Target, a JAB domain-containing protein: MEDMNNHALRDYPLEACGVILKDFTYEPCKNLSNYPKETFILDPAVFIKYDEQIWGIFHSHPGSDQPIPSQDDKVSAAFQEYKFLVGFNMKFFIYWMDEKVDALKFEPFEERHCIVNN

Starting nanobody (VHH): QVQLQESGGGLVQAGGSLRLSCAASGSSISEYYMGWYRQAPGKQRELVAHSNTDDGTTYADSVKGRFTISRDNAKNTVYLQMNSLKPEDTAVYYCNAHKGIRGFPSDAYWGQGTQVTVSS

The site ran from a target loop around Leu32 and Asn34, through Phe40–Leu42, to a helix bearing Pro44 and Phe47. Beside it lay a polar cluster including Glu15, His59 and Asp73. The binder met this surface with all three CDRs and some framework residues. Numbering is sequential along each chain, not by an antibody scheme. All structures and binding outcomes were computed, and none was measured.

Round 1 tested T53R/I101K. Binder Thr53 had hydrogen-bonded to target Asn34, while Ile101 only grazed target Ile41. The changes were predicted to hurt binding. Arg53 found no steady partner, and Lys101 merely brushed target Phe40 and Ile41, so losing the Asn34 bonds was a plausible cause.

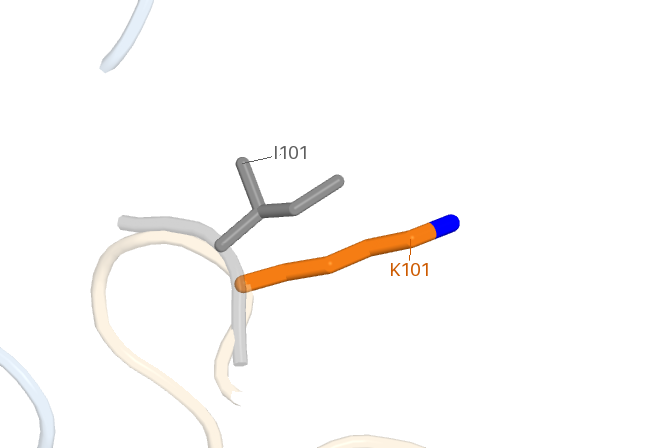
I101K, with the old side chain gray and the new one orange; target residues, blue in these close-ups, are too distant to appear here. Only one of the repeated predictions is pictured each time, with dashes for its possible hydrogen bonds; the text goes by what most predictions agree on, which may be fewer bonds.

Round 2 combined Y59P/F104Y/P105I. Binder Tyr59 had skimmed target Lys30, Phe104 sat against target Phe47, Ile57, Gln80, Tyr82 and Phe84, and Pro105 lay on target Ile41, Leu42, Pro44 and Phe47. Predicted binding strength seemed lower than for the starting design. No reliable pose emerged. Moving prolines in or out alters backbone preferences, but no single change could be blamed.

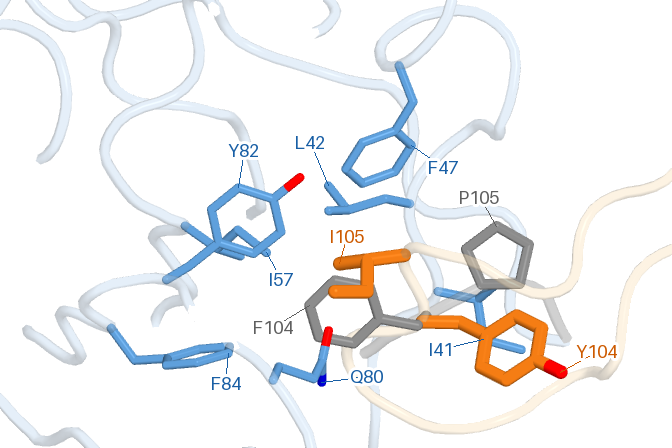
F104Y/P105I with target Ile41, Leu42, Phe47, Ile57 and Tyr82.

Round 3 tried H50L/G103W. Binder His50 had rested on target Leu32, and Gly103 made backbone-to-backbone hydrogen bonds with target Phe40 and Leu42. Against the starting design, the variant ranked far lower for predicted binding. It could not be placed confidently, perhaps because such close backbone pairing left no room for an indole.

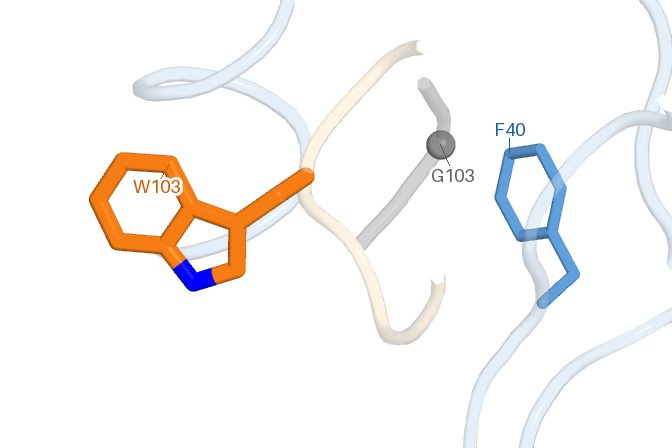
G103W, laid onto the earlier design's pose, with target Phe40.

Round 4 introduced N96S/H98L/P105I. Binder Asn96 had lightly touched target Pro44, His98 packed against it, and Pro105 covered the hydrophobic patch around it. Predicted affinity fell sharply, and the pose was uncertain. Isoleucine kept position 105 hydrophobic but may have lacked the loop-shaping effect of proline's ring.

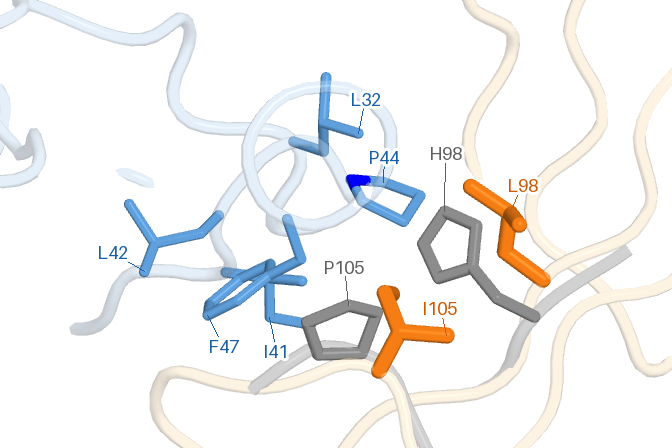
H98L/P105I with target Leu32, Ile41, Leu42, Pro44 and Phe47.

Round 5 made the single change H50W, at the binder histidine lying against target Leu32. The change was predicted to hurt binding. No dependable pose was found. With leucine also present in a lower-ranked variant, this position may have needed histidine's shape or polarity more than a hydrophobic surface.

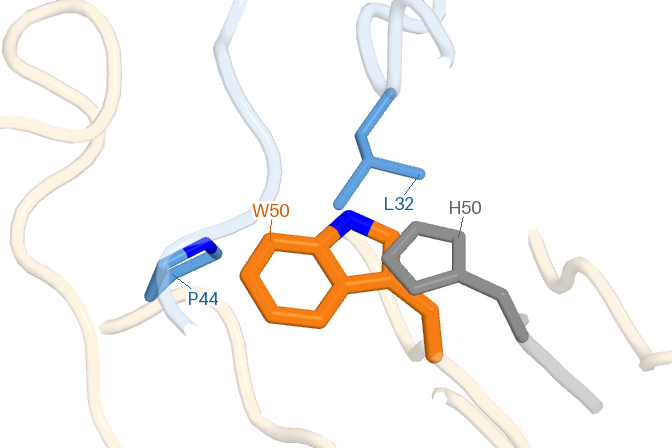
H50W with target Leu32 and Pro44.

Round 6 tested T53K/G103A/P105D, replacing binder residues that had bonded to target Asn34, paired with the Phe40–Leu42 backbone and covered Pro44 and Phe47, respectively. Computed binding strength seemed far below that of the starting design. The pose was unresolved. A carboxylate would be costly to bury in the hydrophobic patch, although any of the changes could have contributed.

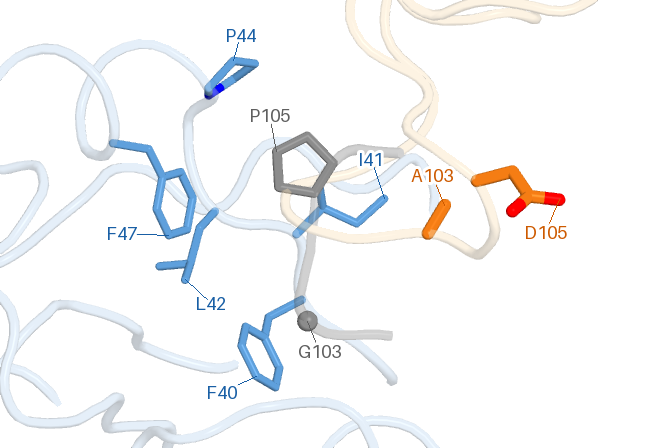
G103A/P105D, laid onto the earlier design's pose, with target Phe40, Ile41, Leu42, Pro44 and Phe47.

Round 7 paired H98M/G100D. Binder His98 had contacted target Pro44, and Gly100 grazed target Ile41. The variant ranked below the starting design for predicted binding. Met98 reached both Ile41 and Pro44, but Asp100 had no steady partner. Binder Pro105 left target Ile41 and Leu42, and Thr53 lost its backbone bond to target Asn34, suggesting that the loops had shifted.

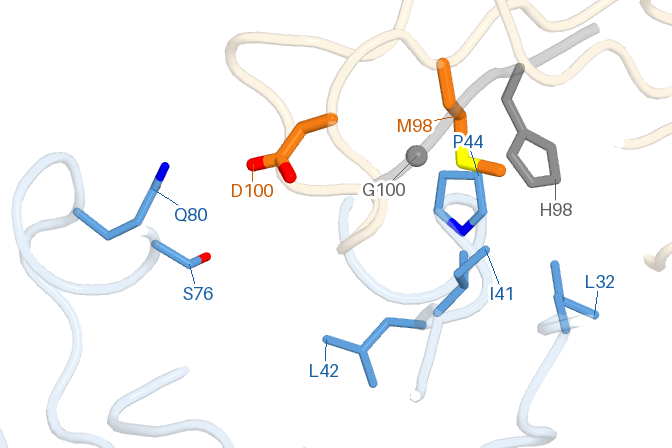
H98M/G100D with target Leu32, Ile41, Leu42, Pro44, Ser76 and Gln80.

Round 8 combined G100E/R102E/G103A. Binder Gly100 lay near target Ile41, and Gly103 paired with the target backbone. Arg102 had formed salt bridges with target Glu15 and Asp73 and hydrogen bonds with Thr39, His59, His61 and the Glu38 backbone. Predicted affinity dropped steeply. No credible pose remained, consistent with repulsion between Glu102 and the acidic cluster, though the glycine changes may also have mattered.

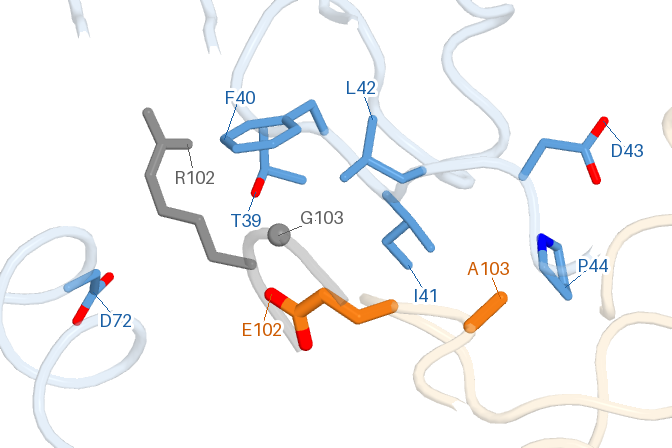
R102E/G103A, laid onto the earlier design's pose, with target Thr39, Phe40, Ile41, Leu42 and Asp72.

Round 9 tried Y33K/G103K/P105V. Binder Tyr33 had packed against target Ser33, Asn34 and Ile41 and bonded to the Asn34 backbone, while Gly103 and Pro105 held the stretch from target Phe40 to Phe47. The changes were predicted to hurt binding badly. Again the binder could not be placed reliably. Every side chain tried at 103 had accompanied a large predicted loss, hinting that only glycine fitted, although none was tested alone.

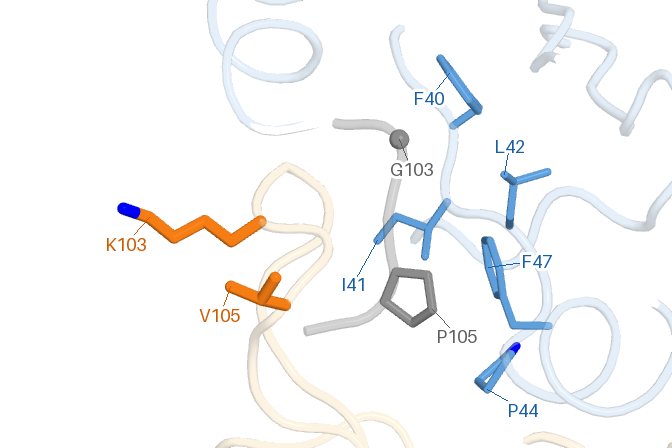
G103K/P105V, laid onto the earlier design's pose, with target Phe40, Ile41, Leu42, Pro44 and Phe47.

Round 10 introduced G100L/R102N, at the binder glycine near target Ile41 and the arginine in the acidic cluster. Predicted binding strength seemed lower than for the starting design, still the best so far. The pose was uncertain. Asparagine, short and neutral, probably could not replace the salt bridges.

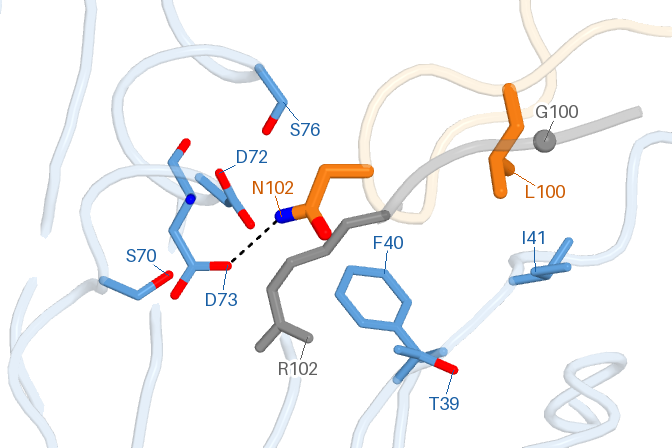
G100L/R102N with target Thr39, Phe40, Ile41, Asp72 and Asp73.

Round 11 tested F104A alone, removing the binder ring that lay among target Phe47, Ile57, Gln80, Tyr82 and Phe84. The variant ranked above the starting design for predicted binding and was carried forward. Ala104 still touched Phe47 and Tyr82, and its backbone bonded to Gln80. Binder Ile101 and Arg102 gained backbone bonds to target Ser76 and Phe40, respectively, although Tyr33 lost its hold on target Ser33 and Asn34. The smaller side chain may have let CDR3 settle more comfortably.

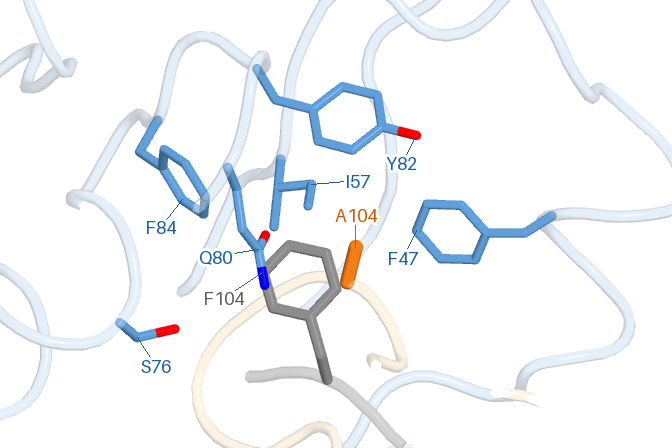
F104A with target Phe47, Ile57, Gln80, Tyr82 and Phe84.

Round 12 added H98F/A104V. Binder His98 had touched target Pro44, and Ala104 contacted target Phe47, Gln80 and Tyr82. Predicted affinity rose relative to the best design so far, and both changes were kept. Phe98 spanned target Leu32, Ile41 and Pro44, while Val104 packed against Phe47, Gln80 and Tyr82. Binder Tyr33 regained target Asn34, though the backbone bonds gained in round 11 disappeared. Better hydrophobic filling was the likely benefit, but the changes were not tested separately.

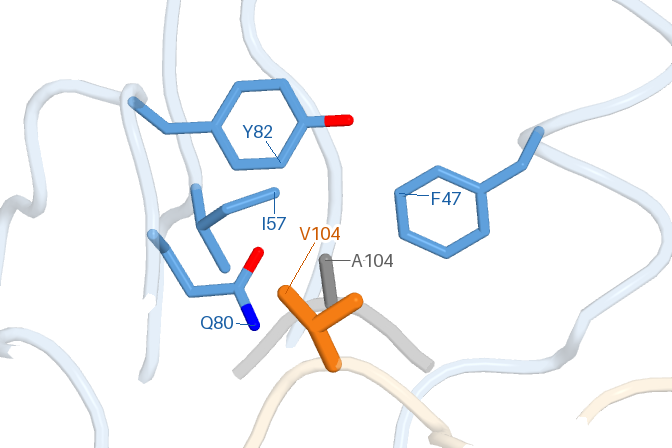
A104V with target Phe47, Ile57, Gln80 and Tyr82.

Round 13 tried Y33W/R102Y. Binder Tyr33 had contacted target Asn34 and Ile41, and Arg102 bridged target Glu15 and Asp73. The changes were predicted to hurt binding severely. Trp33 kept only Ile41. Tyr102 packed into the cluster and hydrogen-bonded to Asp73, but made no salt bridges. Binder Asn52 and Thr53 also lost contacts with target Asn34. Aromatic packing apparently could not make up for the lost charge and hydrogen bonds.

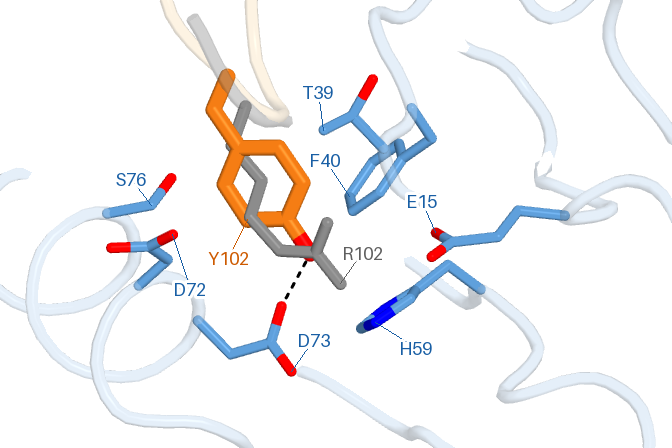
R102Y with target Glu15, Thr39, Phe40, His59, Asp72 and Asp73.

Round 14 combined D54R/T58I/A108P. Binder Asp54 had hydrogen-bonded to target Tyr35, Thr58 had no steady partner, and Ala108 grazed target Pro44. Computed binding strength seemed higher than for the best design so far, and all three changes were retained. Arg54 still bonded to Tyr35 and now packed against it and Asn34. Ile58 brushed target Lys30–Leu32, and Pro108 remained marginal. Arginine's longer reach offered the most visible explanation, though proline may also have stiffened CDR3.

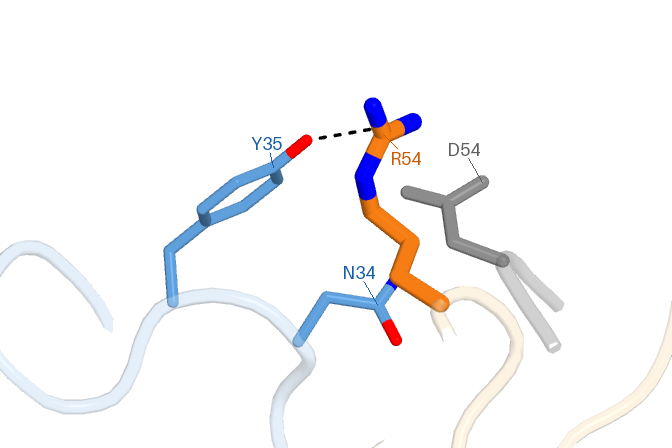
D54R with target Asn34 and Tyr35.

Round 15 tested N52H/R54W/I101T. Binder Asn52 had packed against target Asn34, Arg54 held Asn34 and Tyr35, and the Ile101 backbone bonded to target Thr39. Against the best design so far, the variant ranked far lower for predicted binding. Thr101 preserved its bond, but His52 and Trp54 made no steady contacts, and binder Tyr33 released target Ser33 and Asn34. Despite a few new contacts elsewhere, the grip on this target loop appeared to have loosened.

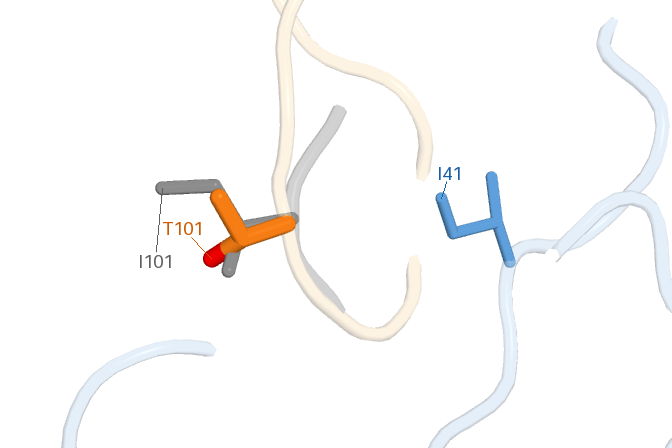
I101T with target Ile41.

Round 16 made the change F98Y, at the binder ring spanning target Leu32, Ile41 and Pro44. Predicted affinity fell sharply relative to the best design so far. Tyr98 kept Ile41 and Pro44 but lost Leu32. Binder His50 lost a hydrogen bond to the Leu32 backbone, and Pro105 left Ile41. The added hydroxyl probably fitted poorly in this hydrophobic space and displaced its neighbors.

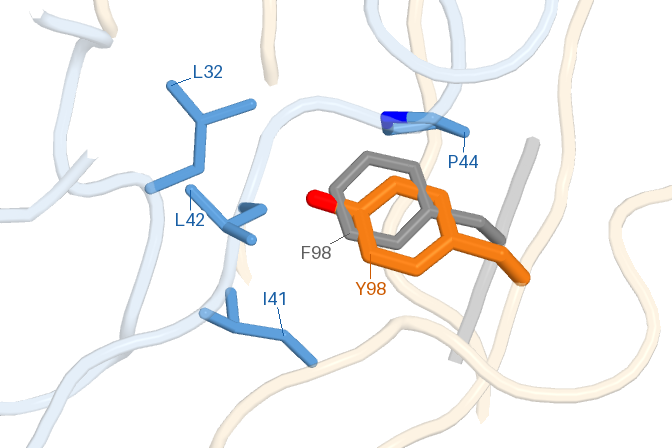
F98Y with target Leu32, Ile41, Leu42 and Pro44.

Round 17 tried N52I, replacing the binder asparagine that lay against target Asn34. The change was predicted to hurt binding greatly. Ile52 only skimmed target Leu32 and Asn34. Binder Tyr33 and His50 lost their bonds to this loop's backbone, although Val104 gained target Ile57. Together with the histidine variant, this suggested that position 52 needed a compact polar residue to keep its neighbors seated.

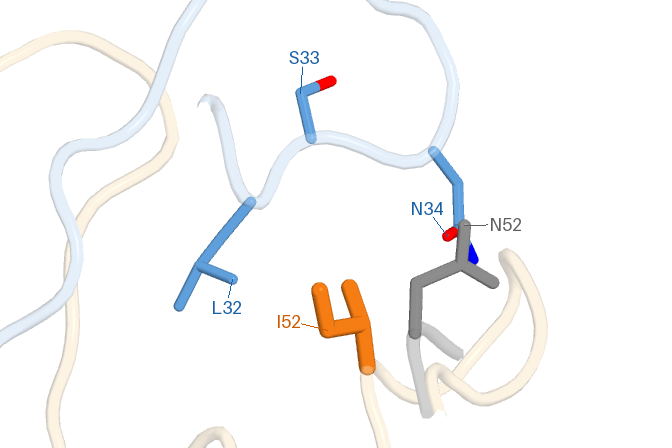
N52I with target Leu32, Ser33 and Asn34.

The best design overall was that of round 14, carrying D54R/T58I/H98F/F104V/A108P. Its predicted binding ranked far above that of the starting design, and its interface was modelled with confidence.

Final sequence: QVQLQESGGGLVQAGGSLRLSCAASGSSISEYYMGWYRQAPGKQRELVAHSNTRDGTIYADSVKGRFTISRDNAKNTVYLQMNSLKPEDTAVYYCNAFKGIRGVPSDPYWGQGTQVTVSS

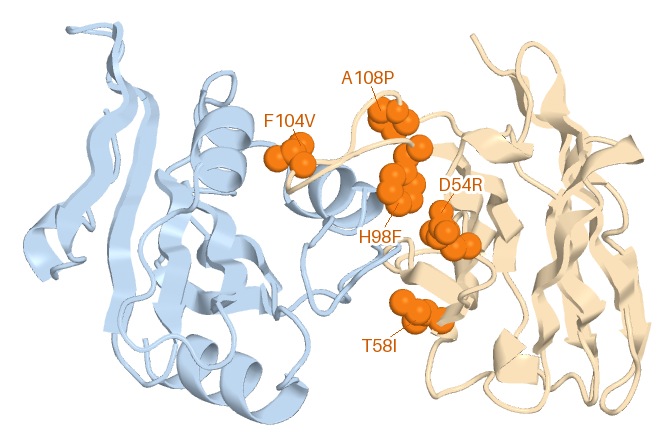
The final complex, with the target pale blue, the binder pale orange and side chains that differ from the start as orange spheres.

The predictions favored a binder with Arg102 reaching target Glu15 and Asp73, Gly103 pairing with the target backbone, and Pro105 covering the patch around target Ile41 and Pro44. Beside these, they favored phenylalanine at 98 and a small nonpolar residue, alanine or valine, at 104. The target's Leu32–Tyr35 loop was best served by binder Tyr33, His50, Asn52, Thr53 and Arg54, which combined close packing with hydrogen bonds. Framework residues Tyr37, Gln44 and Trp110, never varied, completed the contact along target Asp43–Lys49.

The clearest things to avoid, each tested alone, were tryptophan at 50, isoleucine at 52, tyrosine at 98 and the original phenylalanine at 104. Replacing Tyr33, Thr53, Gly100, Arg102, Gly103 or Pro105 was also disfavored, though that evidence came only from combined changes.